Biochemist: A leucine on a helix of the target sits ringed by hydrophobic side chains from our 63-residue minibinder. The target is a bacterial DUF7768 domain-containing protein.

Its sequence is: MNASLEQLVADLQSDERQVAEAALCRLDQGRSCYGPWSVDDGRDYPKEAFAEVIDALHYCAAELVRLRRARPRTDGRLLRVYVCHPFGGDPEGNARKVTAICRSLVEGGHLPIAPHLYLPAFVDEATERDLAVALCLELVAVCDELRVYGRTVTGGMRREIDRAEALGIPVRFVAAEGN

The starting binder is: MREEFKRKYPDYMEVVDEIIDLVSLGINLDLSAQEVYDVVERIVGGISKDAMEIFRDVLRAMY

In silico complex, binder last:
Amino acid sequence: MNASLEQLVADLQSDERQVAEAALCRLDQGRSCYGPWSVDDGRDYPKEAFAEVIDALHYCAAELVRLRRARPRTDGRLLRVYVCHPFGGDPEGNARKVTAICRSLVEGGHLPIAPHLYLPAFVDEATERDLAVALCLELVAVCDELRVYGRTVTGGMRREIDRAEALGIPVRFVAAEGN
Amino acid sequence: MREEFKRKYPDYMEVVDEIIDLVSLGINLDLSAQEVYDVVERIVGGISKDAMEIFRDVLRAMY
Repeated sequence: MNASLEQLVADLQSDERQVAEAALCRLDQGRSCYGPWSVDDGRDYPKEAFAEVIDALHYCAAELVRLRRARPRTDGRLLRVYVCHPFGGDPEGNARKVTAICRSLVEGGHLPIAPHLYLPAFVDEATERDLAVALCLELVAVCDELRVYGRTVTGGMRREIDRAEALGIPVRFVAAEGN
Repeated sequence: MREEFKRKYPDYMEVVDEIIDLVSLGINLDLSAQEVYDVVERIVGGISKDAMEIFRDVLRAMY
């Protein structure tokens, strides 16, 4: 690596470094393809394969976003999608997950409705849970679709799902465990 | 769903999580199952047959 290249690497931010490291690992693997992988003892192959597979899956994610962005924009209105996701058990972690889901929905041409991201600014869900749920149910009623995410379906989520079903609003389980 | 696949592929739990997140992304991006499959086959197909098997299972279940 010449001095100019070393300086560029030194100036990388955290995210840029991760991308650059992945690309360099791919180039290095190509040059070292007959490297110290064991033919007979490839039983440790899963650890190296996991890292390579995980990197490849991250490249797939980037490619899906690029593919969607290349699609011609249509004149259709945005569908309002209620984001049904756990919140109270880990409010900060769940807020990050819901934000990422909302971003991907926007990229997909939808309007995400995610009251967990803003209701806490003026409703204390710990002491006003029934009010918070009632407000969420009103928002479910104005959505075109409800999508269920997260690891589990909580009691509050069940109420949102039941409300959507009672109103004939389509419900889709995307990544949540079933009932 | 996530726990079901982790029980089916217990040696691949991190890969299962990443695949589920990837398919969820495809759904949220309003991409078809075929569009997602074509990208994943092109990038992962030459790397891991086990990952492709898991991916096909997850894709079928979520789409």

Structural biologist: That is the target's Leu64, covered by the binder's second and third helices. All structures and binding effects here come from computation, and none is measured.

Biochemist: How does S24N, in the second helix, look for binding?

Structural biologist: Unremarkable, with predicted binding about unchanged. The binder's Ser24 only grazes the target's Tyr149 and Val174. Asparagine rests more fully against Val174, but binder Asn28 loses touch with target Leu105. The starting sequence remains the working design.

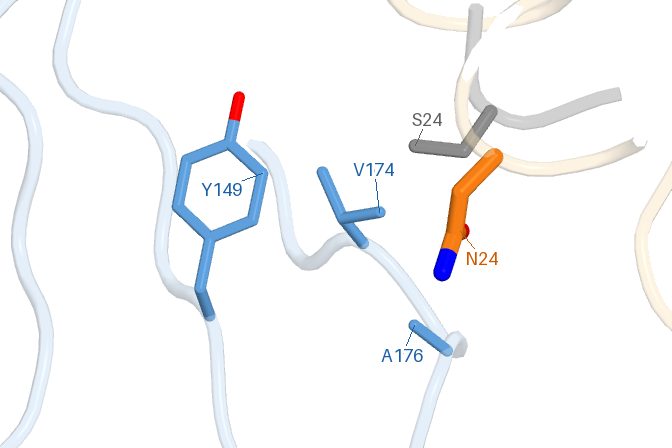
S24N near the target's Tyr149, Val174 and Ala176, with the old side chain gray, the new one orange and target residues blue. Only one of the repeated predictions is pictured each time, with dashes for its possible hydrogen bonds; only those that persist from model to model count as bonds in the text.

Biochemist: How does N28L, further along that helix, compare with the working design?

Structural biologist: It probably matches it in predicted binding. Asn28 hydrogen-bonds to the target's Ser104 and Tyr149, whereas leucine finds no lasting partner. The binder also shifts position, so the tie says little about what those bonds are worth.

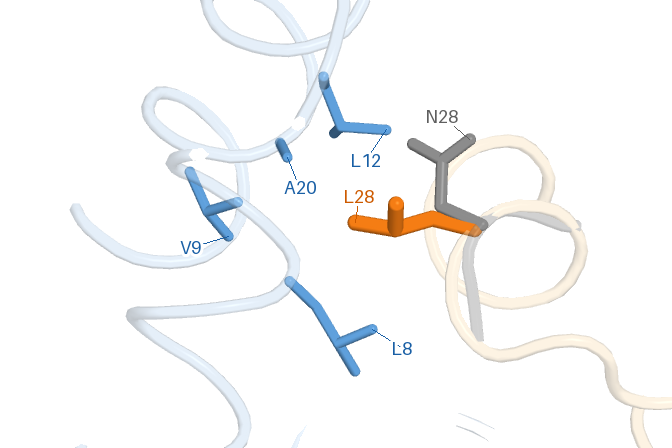
N28L, with the old binder laid onto the new pose, beside the target's Leu8, Val9, Leu12 and Ala20.

Biochemist: Does L22V, in the same helix, weaken or strengthen the grip?

Structural biologist: Neither, the modelled grip is essentially unchanged. Leu22 lies against the target's Cys60, Ala61 and Leu64, while the shorter valine meets target Leu57 instead. One hydrophobic contact seems to substitute for another.

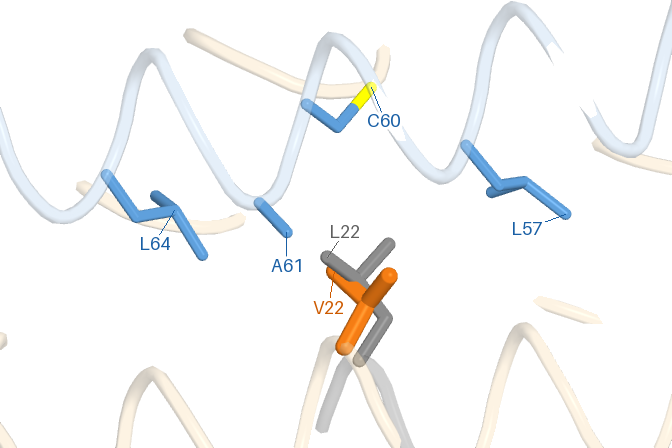
L22V among the target's Leu57, Cys60, Ala61 and Leu64.

Biochemist: Is the N28D design expected to keep, gain or lose binding?

Structural biologist: It is expected to keep it. Aspartate retains the hydrogen bond to target Tyr149, drops the one to Ser104, and forms salt bridges with the target's Arg26 and Arg147. The cost of stripping water from a charge may cancel that gain.

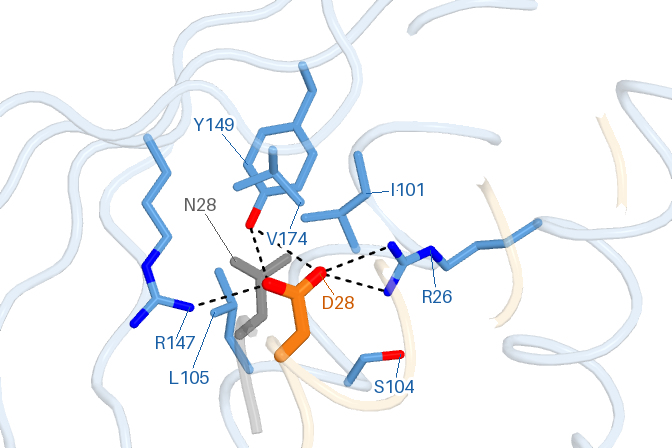
N28D with the target's Arg26, Ser104, Leu105, Arg147 and Tyr149.

Biochemist: Does L25P, within the second helix, reduce the binder's hold?

Structural biologist: Yes, the predicted hold is greatly reduced. Leu25 sits against target Ala61, but with proline the binder cannot be placed reliably. Proline lacks the backbone hydrogen that a helix needs, so it probably distorts this one.

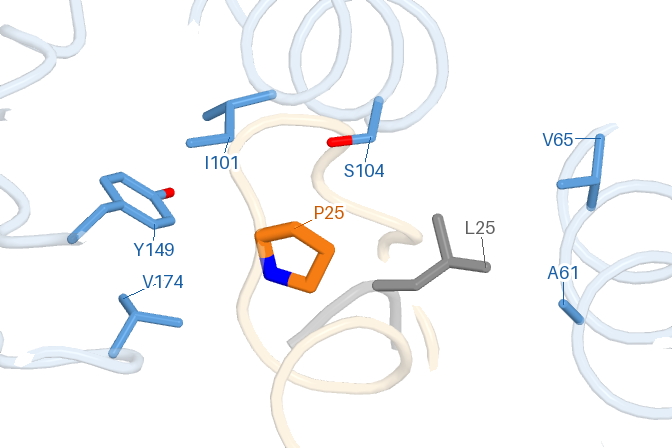
L25P, laid onto the earlier design's pose, near the target's Ala61, Val65 and Ser104.

Biochemist: Would M62V, in the fourth helix, outcompete the working design?

Structural biologist: Plausibly not; the predictions are evenly matched. Met62 has a backbone hydrogen bond with target Arg172, and valine makes no persistent contact, so that bond looks dispensable here.

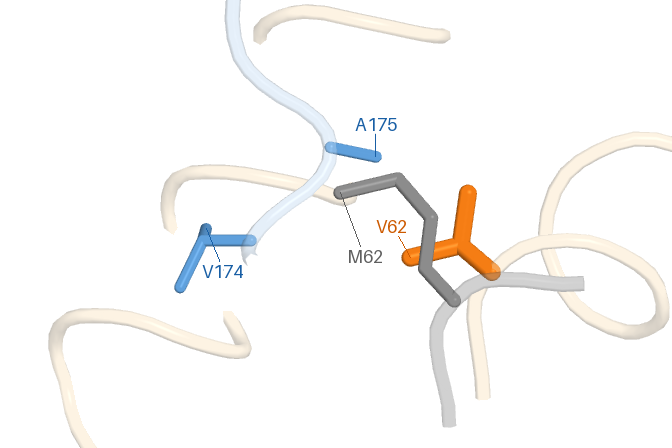
M62V beside the target's Val174 and Ala175.

Biochemist: How does A51R, also in the fourth helix, look?

Structural biologist: Poor; predicted binding deteriorates. Either residue merely brushes target Val53. Elsewhere, despite some new contacts, binder Glu18 loses its hydrogen bond to target His58, and binder Ile19 leaves target Leu57. The long, charged arginine may disturb how the helices sit.

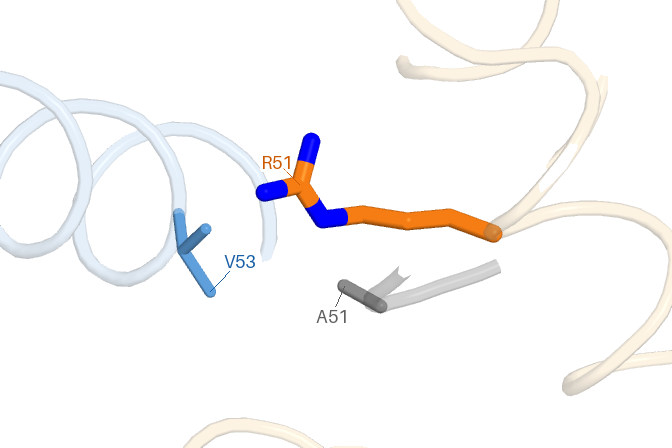
A51R beside the target's Val53.

Biochemist: Evaluate S24A against the working design.

Structural biologist: It is predicted to outperform it by a wide margin, and becomes the working design. Serine skims the target's Tyr149 and Val174, and alanine just as lightly meets Val174 and Ala175. Salt bridges appear from binder Asp17 to target Arg151 and from binder Asp30 to target Arg71. Alanine favors helices more than serine does, so the benefit may be indirect.

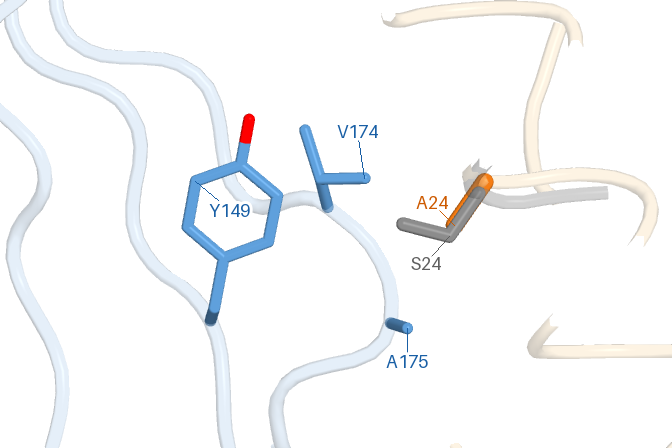
S24A with the target's Tyr149, Val174 and Ala175.

Biochemist: Does A24L then weaken or strengthen the grip?

Structural biologist: It weakens the modelled grip. Leucine only grazes target Val174 and no longer reaches Ala175. Binder Asp30 finds new partners, but the binder's Arg2 and Glu3 lose backbone hydrogen bonds to target Glu177. Leucine also favors helices, so alanine's small size probably matters too.

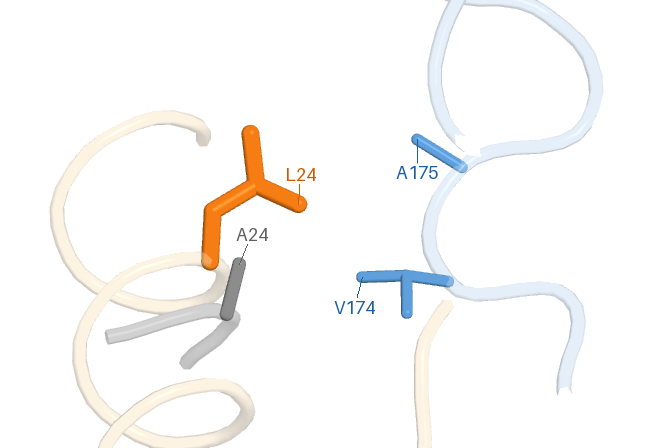
A24L beside the target's Val174 and Ala175.

Biochemist: Should L22W keep, gain or lose binding?

Structural biologist: It is expected to lose a great deal. Tryptophan keeps leucine's contacts with the target's Cys60, Ala61 and Leu64 and adds Leu57. However, binder Glu14 comes away from target Ile54, and binder Val15 from target Val53. Since the smaller valine is tolerated, the bulky ring may be wedging the surfaces apart.

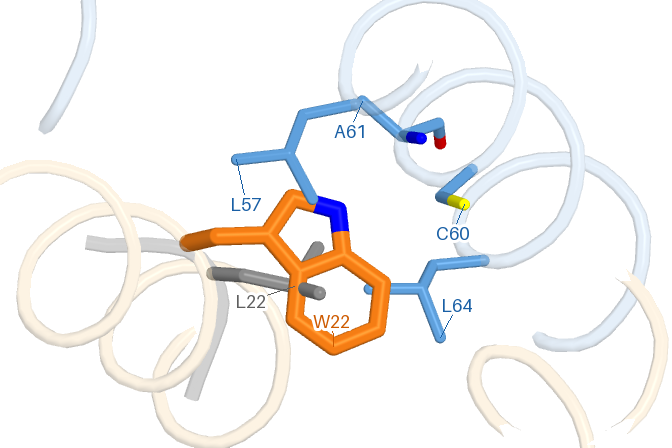
L22W among the target's Leu57, Cys60, Ala61 and Leu64.

Biochemist: Does I27Y, late in the second helix, reduce the hold?

Structural biologist: Yes, the computed hold falls sharply. Ile27 leans on the target's Arg172 and Val174. Tyrosine keeps Val174 but swaps the packing against Arg172 for a hydrogen bond, while binder Val15 loses target Val53. A bond that must compete with water may be poor compensation for a close fit.

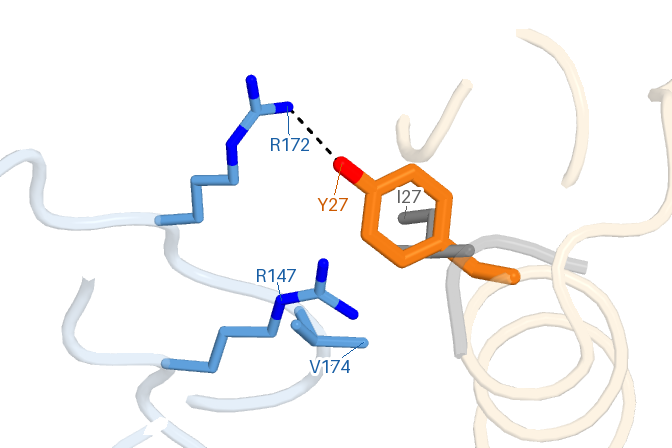
I27Y with the target's Arg147, Arg172 and Val174.

Biochemist: Would L29V, at that helix's end, outcompete the working design?

Structural biologist: No, it is predicted to lose heavily. Leu29 nestles among the target's Leu64, Val65, Arg68, Ser104 and Glu107. Valine keeps the backbone hydrogen bond to Arg68 but gives up Leu64 and Val65, apparently too short to reach that hydrophobic patch.

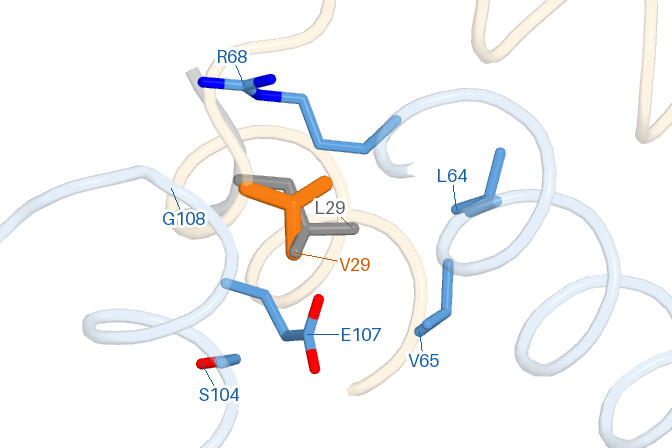
L29V among the target's Leu64, Val65, Arg68, Ser104 and Glu107.

Biochemist: How does I43F, in the third helix, look for binding?

Structural biologist: Promising: predicted binding improves, and this mutation joins S24A in the working design. Ile43 contacts the target's Ala56, Tyr59 and Cys60. Phenylalanine trades Ala56 for Glu63, and binder Ala51 settles against target Val53. The flat ring plausibly covers this stretch of helix better.

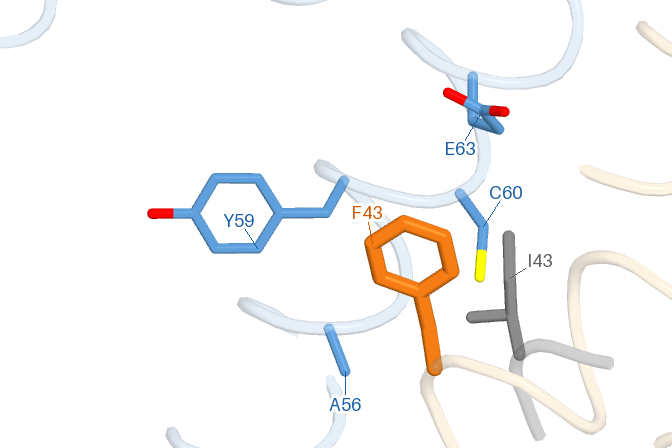
I43F with the target's Ala56, Tyr59, Cys60 and Glu63.

Biochemist: How does L29E compare with that working design?

Structural biologist: It is predicted to underperform badly. Glutamate forms a salt bridge with target Arg68 but abandons leucine's contacts with the target's Leu64, Val65 and Glu107. Neighboring binder Asn28 also loses packing. Pairing charges seems unable to replace the hydrophobic fit.

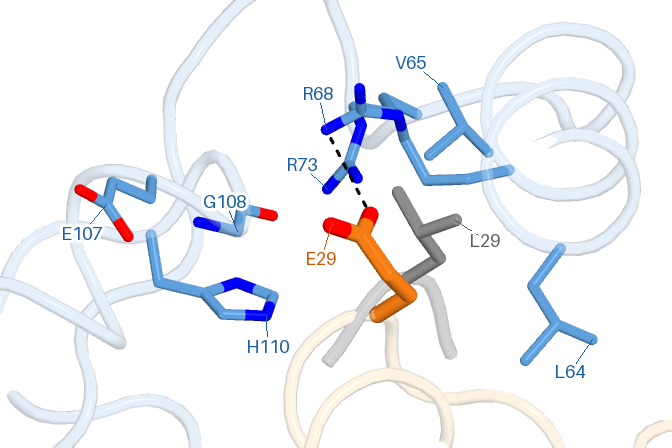
L29E among the target's Leu64, Val65, Arg68 and Glu107.

Biochemist: Does S48A, in the loop before the fourth helix, weaken or strengthen the grip?

Structural biologist: It greatly weakens the predicted grip. Serine scarcely reaches target Val53, and alanine has no stable contact. Binder Ile19 loses target Leu57, and binder Ala51 loses target Val53. The direct contacts do not explain so large an effect; serine may help shape the loop.

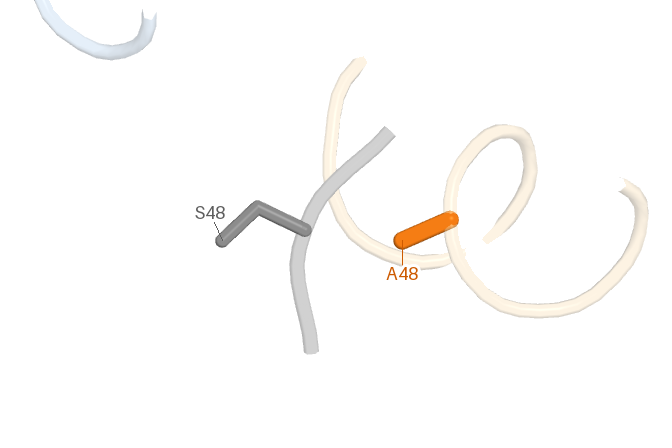
S48A, with the old binder laid onto the new pose and no target residue close enough to draw.

Biochemist: Is L29Q expected to keep, gain or lose binding?

Structural biologist: A large loss is expected. Glutamine holds on to target Arg68 but lacks leucine's contacts with the target's Leu64, Val65 and Glu107, and the binder shifts. As glutamine is neutral, the common problem at this position appears to be leaving the hydrophobic patch uncovered.

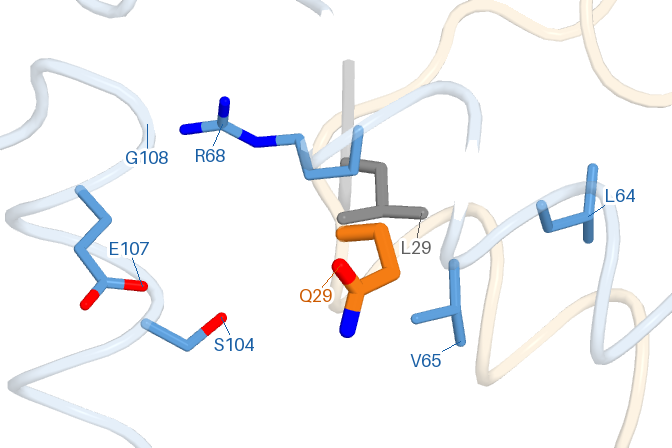
L29Q among the target's Leu64, Val65, Arg68 and Glu107.

Biochemist: Does M1K, at the binder's amino terminus, reduce its hold?

Structural biologist: Yes, the modelled hold is much reduced. Methionine brushes the target's Ala175 and Glu177, and lysine just reaches target Asn179. Such faint contacts leave the result unexplained.

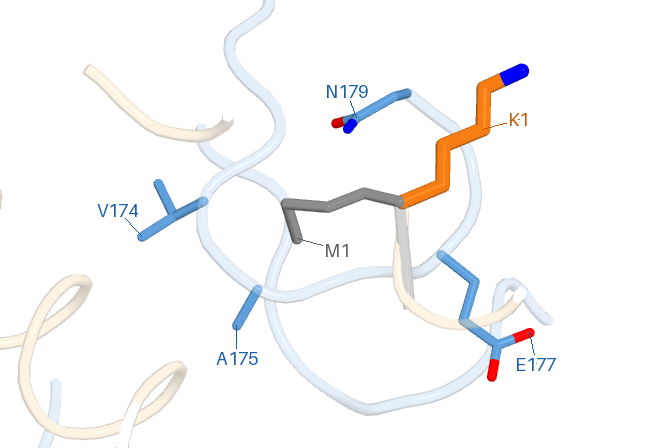
M1K near the target's Ala175, Glu177 and Asn179.

Biochemist: Would E35K, in the third helix, outcompete the working design?

Structural biologist: No, it is predicted to fall far behind. Glu35 forms a salt bridge with target Arg71, while lysine finds no steady partner. The mutation removes an attraction and may add repulsion.

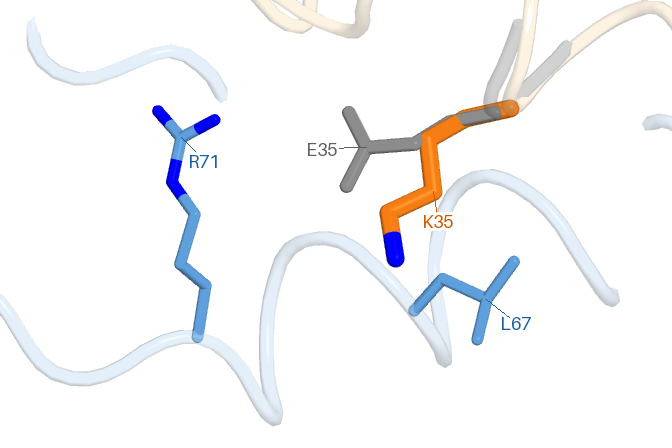
E35K beside the target's Leu67 and Arg71.

Biochemist: Which design comes out best overall?

Structural biologist: The one carrying S24A and I43F. Its predicted binding is far better than the starting binder's, and its interface is modelled with confidence.

Its sequence is: MREEFKRKYPDYMEVVDEIIDLVALGINLDLSAQEVYDVVERFVGGISKDAMEIFRDVLRAMY

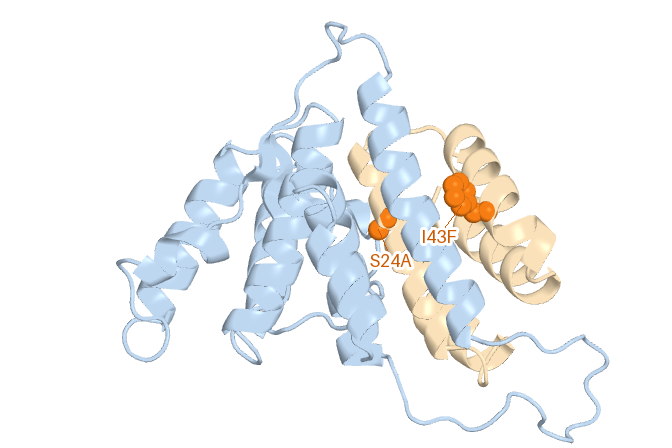
The whole final complex, with the target pale blue, the binder pale orange and the side chains changed by S24A and I43F as orange spheres.

Biochemist: So what does this target want from a binder?

Structural biologist: The predictions favor a fitted hydrophobic face along the target helix from Phe50 to Arg68, with the binder's Leu22, Leu29, Leu31, Val36 and Val39 gathered around target Leu64. On the binder, they prefer leucine at 29, a modest aliphatic side chain at 22, isoleucine over tyrosine at 27, phenylalanine at 43 and small, helix-friendly alanine at 24. At the edge, they favor an acidic residue at binder position 35, facing target Arg71. Binder positions 28 and 62 look more forgiving.

They argue against shorter or polar residues at binder position 29, bulk at 22, 24 or 51, proline at 25 and a positive charge at 35. They also favor keeping the binder's Met1 and Ser48, so a residue that hardly meets the target is not necessarily free to change.